# Designing a minibinder for an RCK C-terminal domain-containing protein

The target is an RCK C-terminal domain-containing protein, and the starting design is a helical minibinder of 84 residues.

Target sequence: MKLFQRKILVQAFQLPLWGQSADEIPPQWLVRRLQSGDLEVNRLGGLTMATPFGVQSCAAGDIVLLTDDDTIQFAKPEDLAKFEVVTGDQLLKAA

Starting design: SKEELEELFEEMVEEAREELREKLAERAGEMSEEEQERIMEEFEGQANLLMKVFKAVIETSTSEEEVRKTLIIFYRSLRKFLEI

Modelled complex:
């Protein structure tokens, strides 16, 4: 038996913490989903979305992820340590 | 105009903010001042995010109808804070 590992690139946007303003301009993939209503703001400072498996929600300071299959996922800020940050220079070398 | 739609959204956010303040005041016996302040802070954070998104839509949209639809969707999302 052989084991294979696939690395997946994700884009991440961290939602503002309680009492903070968003300093970063939201990425276009997030803008489009908010514009369409696929993602809605909620009373936890986060976002809510419907999925085939039910309604998912996140809260202030949580991470919104766009995976390479154009799927939205939510992650906790402590889970960022599980990801490797990729720089623009690293992307150019990998191309 | 796009400027008029941006001003309209700002006015609608202010209206929602004031209405939220009124509803929180009506329920002050059920909530601490700290809880009320937290809810207001969450509203402000979400309104700020949606305002930035709305401005991006205005800058990139070729359709006033699309901008108006976005305004309505965002306003409805913010008014959910009034369901306390």
């Amino acid at each position: 038996m052989k084991l294979f590992q696939r690395k997946i690139l994700v884009q991440a946007f961290q939602l503002p913490l309680w009492g903070q303003s968003a300093d970063e301009i939201p990425p276009q993939w997030l803008v489009r989903r908010l514009q369409s209503g696929d993602l809605e703001v909620n009373r936890l400072g986060g976002l809510t979305m419907a999925t085939p498996f039910g309604v998912q929600s996140c809260a202030a300071g949580d991470i919104v992820l766009l995976t390479d299959d154009d799927t939205i996922q939510f992650a906790k800020p402590e889970d960022l340590a599980k990801f490797e940050v990729v720089t623009g220079d690293q992307l150019l070398k990998a191309a | 105009s796009k400027e008029e739609l941006e001003e309209l959204f700002e006015e609608m956010v202010e209206e929602a903010r004031e209405e939220l303040r009124e509803k929180l005041a009506e329920r002050a016996g059920e909530m601490s001042e700290e809880e009320q302040e937290r809810i207001m802070e969450e509203f402000e954070g979400q309104a700020n995010l949606l305002m930035k998104v709305f401005k991006a839509v205005i800058e990139t949209s070729t359709s006033e109808e699309e901008v108006r639809k976005t305004l309505i969707i965002f306003y409805r999302s913010l008014r959910k804070f009034l369901e306390i």

The binder meets the target with its second and third helices. On helix 2, E42 lies against target W18, Q46 and L50 against target V41, and V53 against target P26, V31 and L34. Binder V57, E66, T70 and F74 surround target Q35, while binder K80 forms a salt bridge with target E40.

No experiment stands behind these structures or binding outcomes; all are computed predictions. Each design makes substitutions in the best binder so far, the incumbent, and is compared with it.

## 1. L50->F + V57->A

What does L50->F + V57->A do to affinity for the target?

Result: It reduces predicted affinity, and the starting design stays the incumbent. Binder L50 rests on target V41, and binder V57 on target Q35. With the first enlarged and the second trimmed, the binder has no reliably modelled placement. Crowding or lost contact could be responsible.

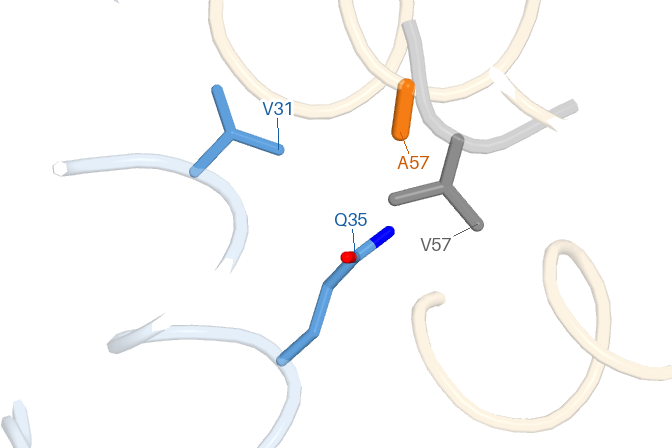
V57->A near target V31 and Q35, with the old side chain grey, the new one orange and target residues blue. Only one of the repeated predictions is pictured each time, with dashes for its possible hydrogen bonds; only those that persist from model to model count as bonds in the text.

## 2. L50->V + V57->K

Does L50->V + V57->K hurt binding?

Result: Yes, predicted binding suffers, and the pair is dropped. This time the side chain facing target V41 shrinks, while the one facing target Q35 becomes long and charged. The binder's placement is again uncertain, and neither substitution can be singled out.

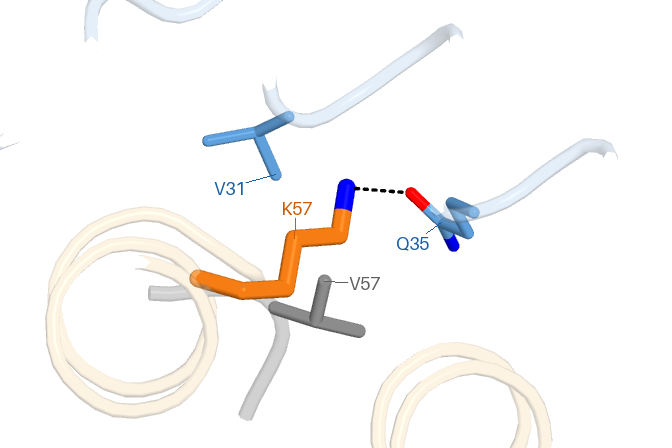
V57->K beside target V31 and Q35.

## 3. V53->S

What verdict would you give V53->S for binding the target?

Result: Favourable; predicted binding goes up, and this becomes the incumbent. Valine touches target P26, V31 and L34, whereas serine keeps only V31. Elsewhere, binder K52 reaches target P26 and binder S77 hydrogen-bonds to the backbone of target V41. A small polar side chain may let the helix settle differently.

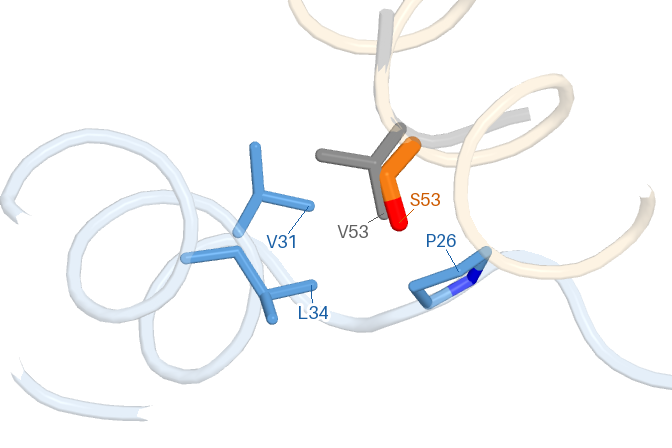
V53->S among target P26, V31 and L34.

## 4. F74->Q

Would you expect F74->Q to destabilise the complex?

Result: Yes, the complex is predicted to be far less stable, and F74 stays. Its ring lies against target L34 and Q35; with glutamine, no dependable binding arrangement emerges. A flexible polar side chain probably cannot replace that broad hydrophobic surface.

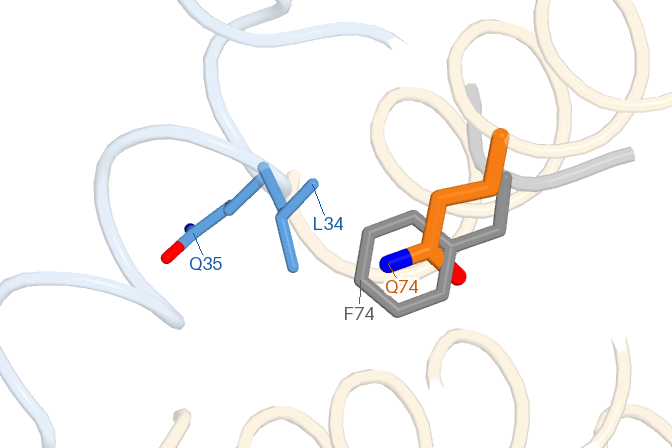
F74->Q next to target L34 and Q35.

## 5. G45->S + I73->K

How does G45->S + I73->K affect affinity?

Result: It raises predicted affinity, and both substitutions are carried forward. Binder G45 only grazes target Q20, while serine also brushes target P16 and L17. Binder position 73 trades contact with target Q35 for a salt bridge to target E40, although binder S77 loses its hydrogen bond. The charge pairing is plausible, but the credit cannot be divided here.

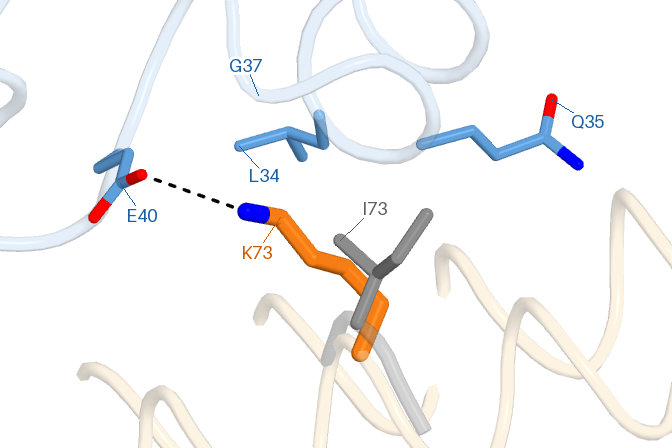
I73->K with target L34, Q35, G37 and E40.

## 6. Q46->A

Is Q46->A harmful to binding?

Result: No, it helps predicted binding and joins the incumbent. Glutamine contacts target V41 and G45 and hydrogen-bonds to the backbone of target N42 and G46; alanine only skims V41 and G45. Binder N48 also loses its hold on target S21 and A22, and binder K73 its salt bridge.

In exchange, binder E42 meets target L44, binder E44 meets target W18, and binder S45 bonds to the backbone of target P16. Removing bulk may allow a better seating that outweighs the lost polar contacts.

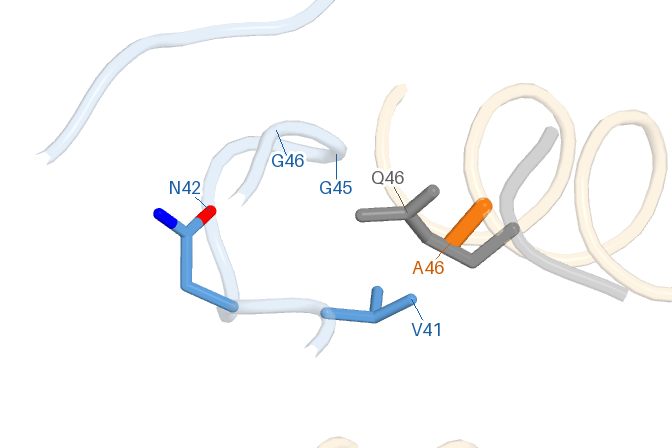
Q46->A near target V41, N42, G45 and G46.

## 7. V57->Y

How would you judge V57->Y for binding?

Result: Unfavourable; predicted binding goes down, so V57 stays. Tyrosine keeps the contact with target Q35 and adds target V31. Further along the helix, however, the newly gained contacts of binder E42, E44 and S45 give way to others, including E42 against target W18 and R43. The large ring may push the helix out of its preferred position.

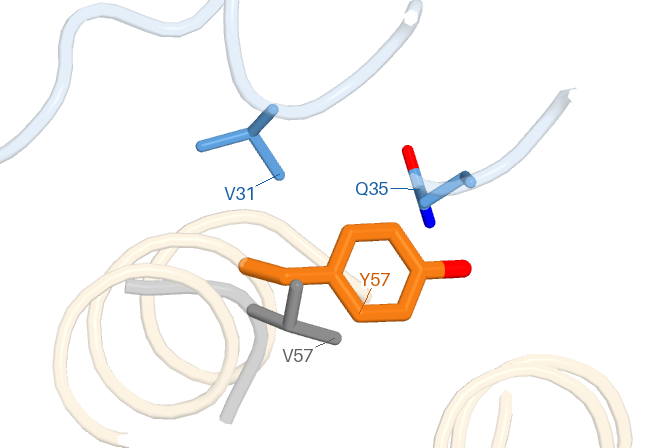
V57->Y beside target V31 and Q35.

## 8. S53->A

Is S53->A likely to destabilise the complex?

Result: Yes, predicted stability falls, and serine is kept. Both side chains make only glancing contact with target P26, V31 and L34, though with alanine binder L49 loses target L15. Since serine outperforms both valine and alanine, small size alone seems insufficient. The hydroxyl may matter, but no hydrogen bond to the target accounts for it.

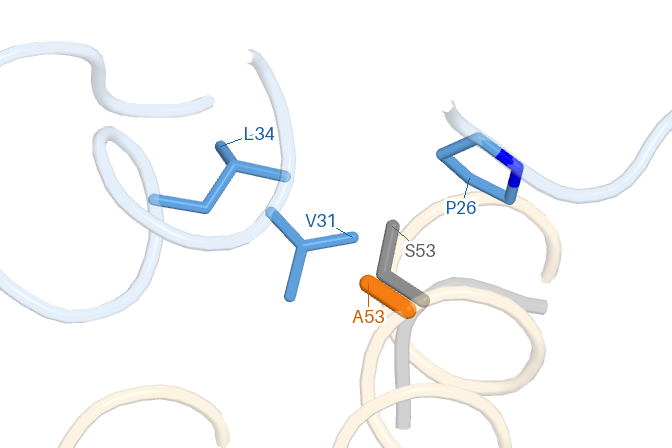
S53->A among target P26, V31 and L34.

## 9. S45->G + K52->Q

What happens to affinity with S45->G + K52->Q?

Result: Predicted affinity drops sharply, and the incumbent stands. Binder S45 hydrogen-bonds to the backbone of target P16 and W18, whereas glycine makes no lasting contact. At binder position 52, glutamine still touches target P26 but lacks lysine's bond to the backbone of target A22.

Binder E44 also leaves target W18, and binder N48 and L49 leave target P16. New contacts elsewhere do not compensate, suggesting that the grip on this target loop matters.

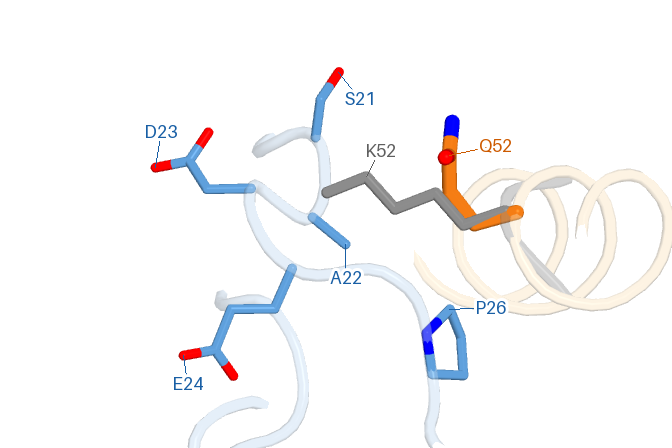
K52->Q with target S21, A22, D23, E24 and P26.

## 10. L49->A

Does L49->A weaken binding?

Result: Yes, predicted binding is far weaker, so L49 stays. The leucine sits in a hydrophobic patch formed by target L15, P16, P26 and L34. With alanine, the binder cannot be placed with confidence, probably because a methyl group leaves too much of the patch unfilled.

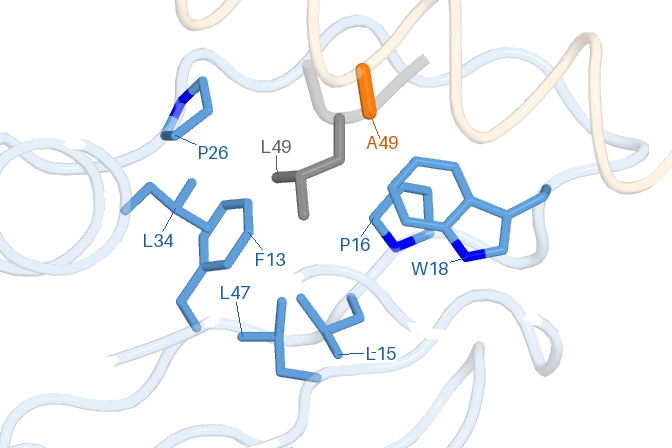
L49->A among target F13, L15, P16, W18, P26, L34 and L47.

## 11. E42->D

What is your verdict on E42->D for binding?

Result: Favourable; predicted binding rises, and this becomes the incumbent. Aspartate keeps both glutamate's charge and its contact with target L44. Binder F81 gains target N42, while binder S45 loses its bond to target P16. The shorter side chain may fit more easily, but these contacts do not clearly explain the gain.

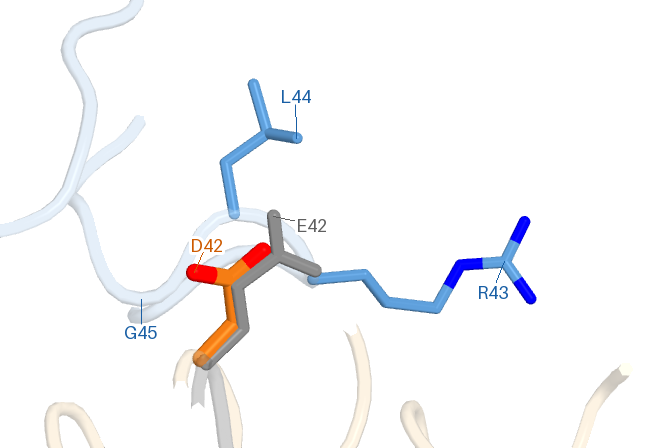
E42->D near target R43, L44 and G45.

## 12. S45->G

Would you expect S45->G alone to destabilise the complex?

Result: Yes, the modelled complex is less stable, and S45 stays. Serine's hydrogen bond to the backbone of target W18 gives way to faint contact with target P16. Binder L49 swaps target L15 for F13, and binder F74 loses target Q35.

Serine probably contributes through that bond, and perhaps by stiffening the helix relative to glycine. The larger drop in design 9 suggests that K52->Q also has a cost, although the two backgrounds differ at binder position 42.

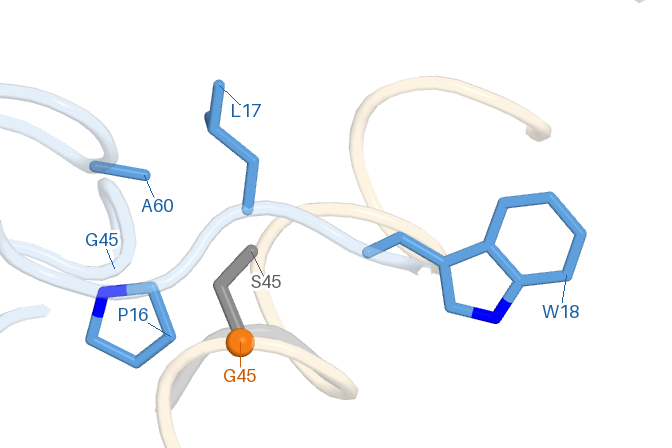
S45->G with target P16, L17, W18, G45 and A60.

## 13. D42->N + S45->N

What does D42->N + S45->N do to affinity?

Result: It leaves predicted affinity about the same, and the incumbent stands. Binder N42 keeps target L44 and adds contact and a backbone hydrogen bond with target R43. Binder N45 preserves the bond to target W18 while touching target P16, L17, W18 and A60.

Binder K80 and E83 also make new links to target R43, while binder F81 loses target N42. A richer set of contacts need not bring a predicted gain.

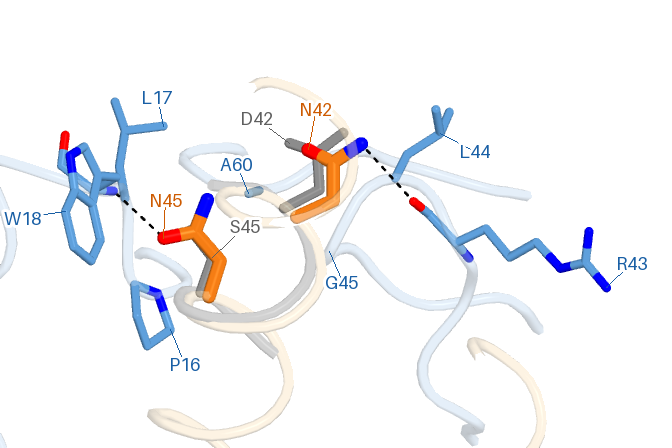
S45->N + D42->N with target P16, L17, W18, R43, L44, G45 and A60.

## 14. F74->W

Does F74->W hurt binding?

Result: No, predicted binding is essentially unchanged, and F74 is retained. Tryptophan covers target L34 and Q35 as phenylalanine does, and adds a hydrogen bond to the L34 backbone. Binder S45 and K73 gain bonds to the backbone of target P16 and Q35, respectively. Given glutamine's result, an aromatic face seems to matter more than extra hydrogen bonds.

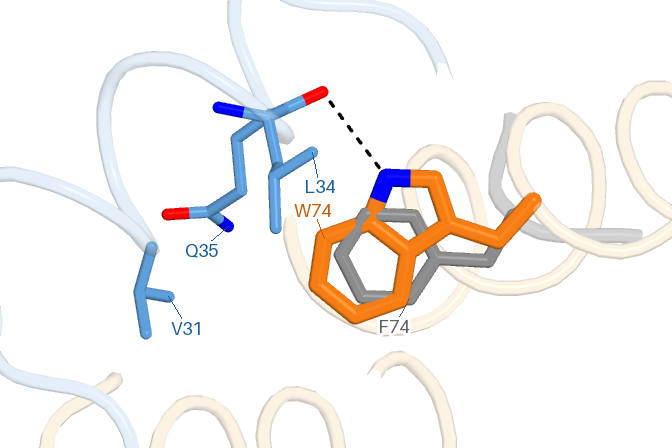
F74->W next to target V31, L34 and Q35.

## 15. T60->D

How would you rate T60->D for binding?

Result: Neutral; predicted binding is flat, and T60 stays. Threonine only brushes target Q28, whereas aspartate hydrogen-bonds to it. Meanwhile, binder E66 loses its bond to target Q35, and binder F74 its contact with the same residue. The gain at the interface's edge may be offset by these losses.

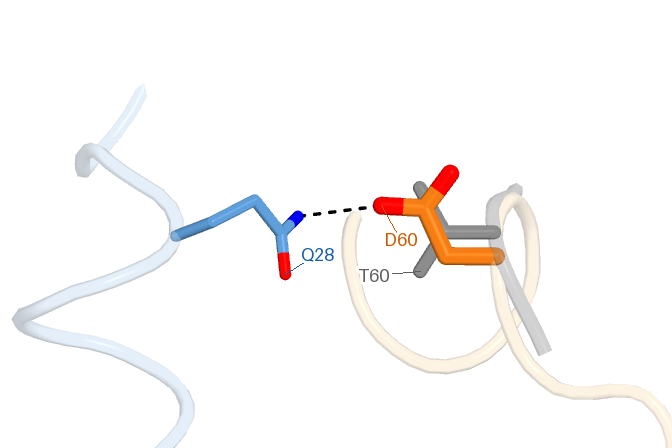
T60->D beside target Q28.

## 16. K80->R

Would K80->R destabilise the complex?

Result: No, predicted stability stays about the same, and the incumbent keeps K80. Both side chains form a salt bridge with target E40, and arginine also bonds to the backbone of target V41. Either positive residue appears to serve.

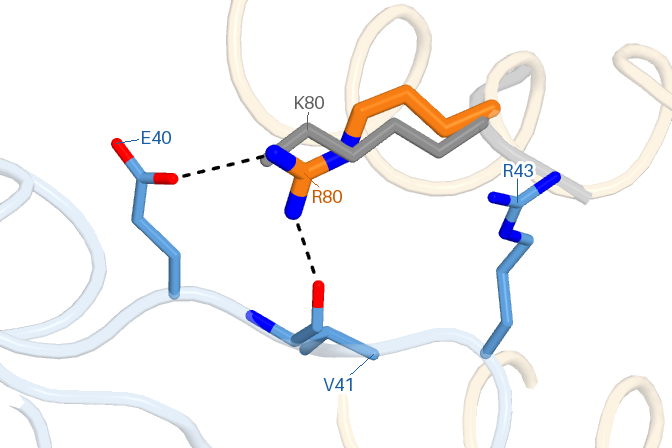
K80->R near target E40, V41 and R43.

## 17. L49->R

What effect does L49->R have on affinity?

Result: It greatly reduces predicted affinity, and L49 stays. Leucine's contacts with target L15, P16, P26 and L34 give way to a complex too uncertain to read. Placing a long, charged group in this hydrophobic patch is probably costly. Together with alanine's result, this suggests that the site needs both bulk and nonpolar character.

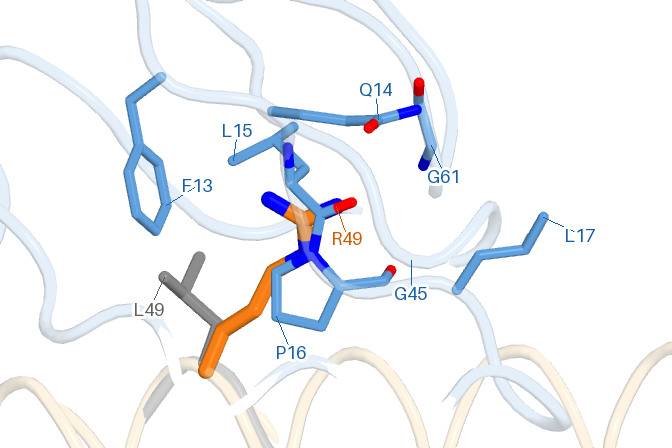
L49->R, laid onto the earlier design's pose, with target F13, Q14, L15, P16, L17, G45 and G61.

## The final design

The best design overall is design 11, which carries E42->D + G45->S + Q46->A + V53->S + I73->K. It is predicted to bind far better than the starting design, with a confidently modelled interface.

Final sequence: SKEELEELFEEMVEEAREELREKLAERAGEMSEEEQERIMEDFESAANLLMKSFKAVIETSTSEEEVRKTLIKFYRSLRKFLEI

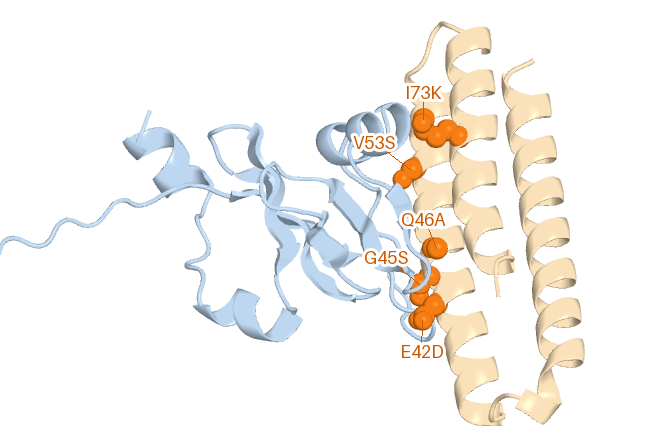
The whole final complex, with the target pale blue, the binder pale orange and side chains that differ from the start as orange spheres.

## What this target wants from a binder

The predictions favour two hydrophobic anchors: leucine at binder position 49, against target L15, P16, P26 and L34, and phenylalanine or tryptophan at 74, against target L34 and Q35. Binder L50 and V57 are worth keeping, although L50 is only ever changed alongside V57.

Around these anchors, they favour compact binder side chains: alanine at 46, serine at 53 and aspartate over glutamate at 42. Position 45 suits a hydrogen-bonding partner for the backbone of target W18, and K52 supplies one for target A22. Lysine or arginine at 80 pairs with target E40. Binder E66, T70 and K73 gather around target Q35, with E66 also pairing with target R32, though their individual contributions are untested.

The predictions argue against alanine or arginine at 49, glutamine at 74, glycine at 45 and tyrosine at 57. Extra hydrogen bonds alone bring no clear predicted gain, so judge each substitution by how the whole interface responds.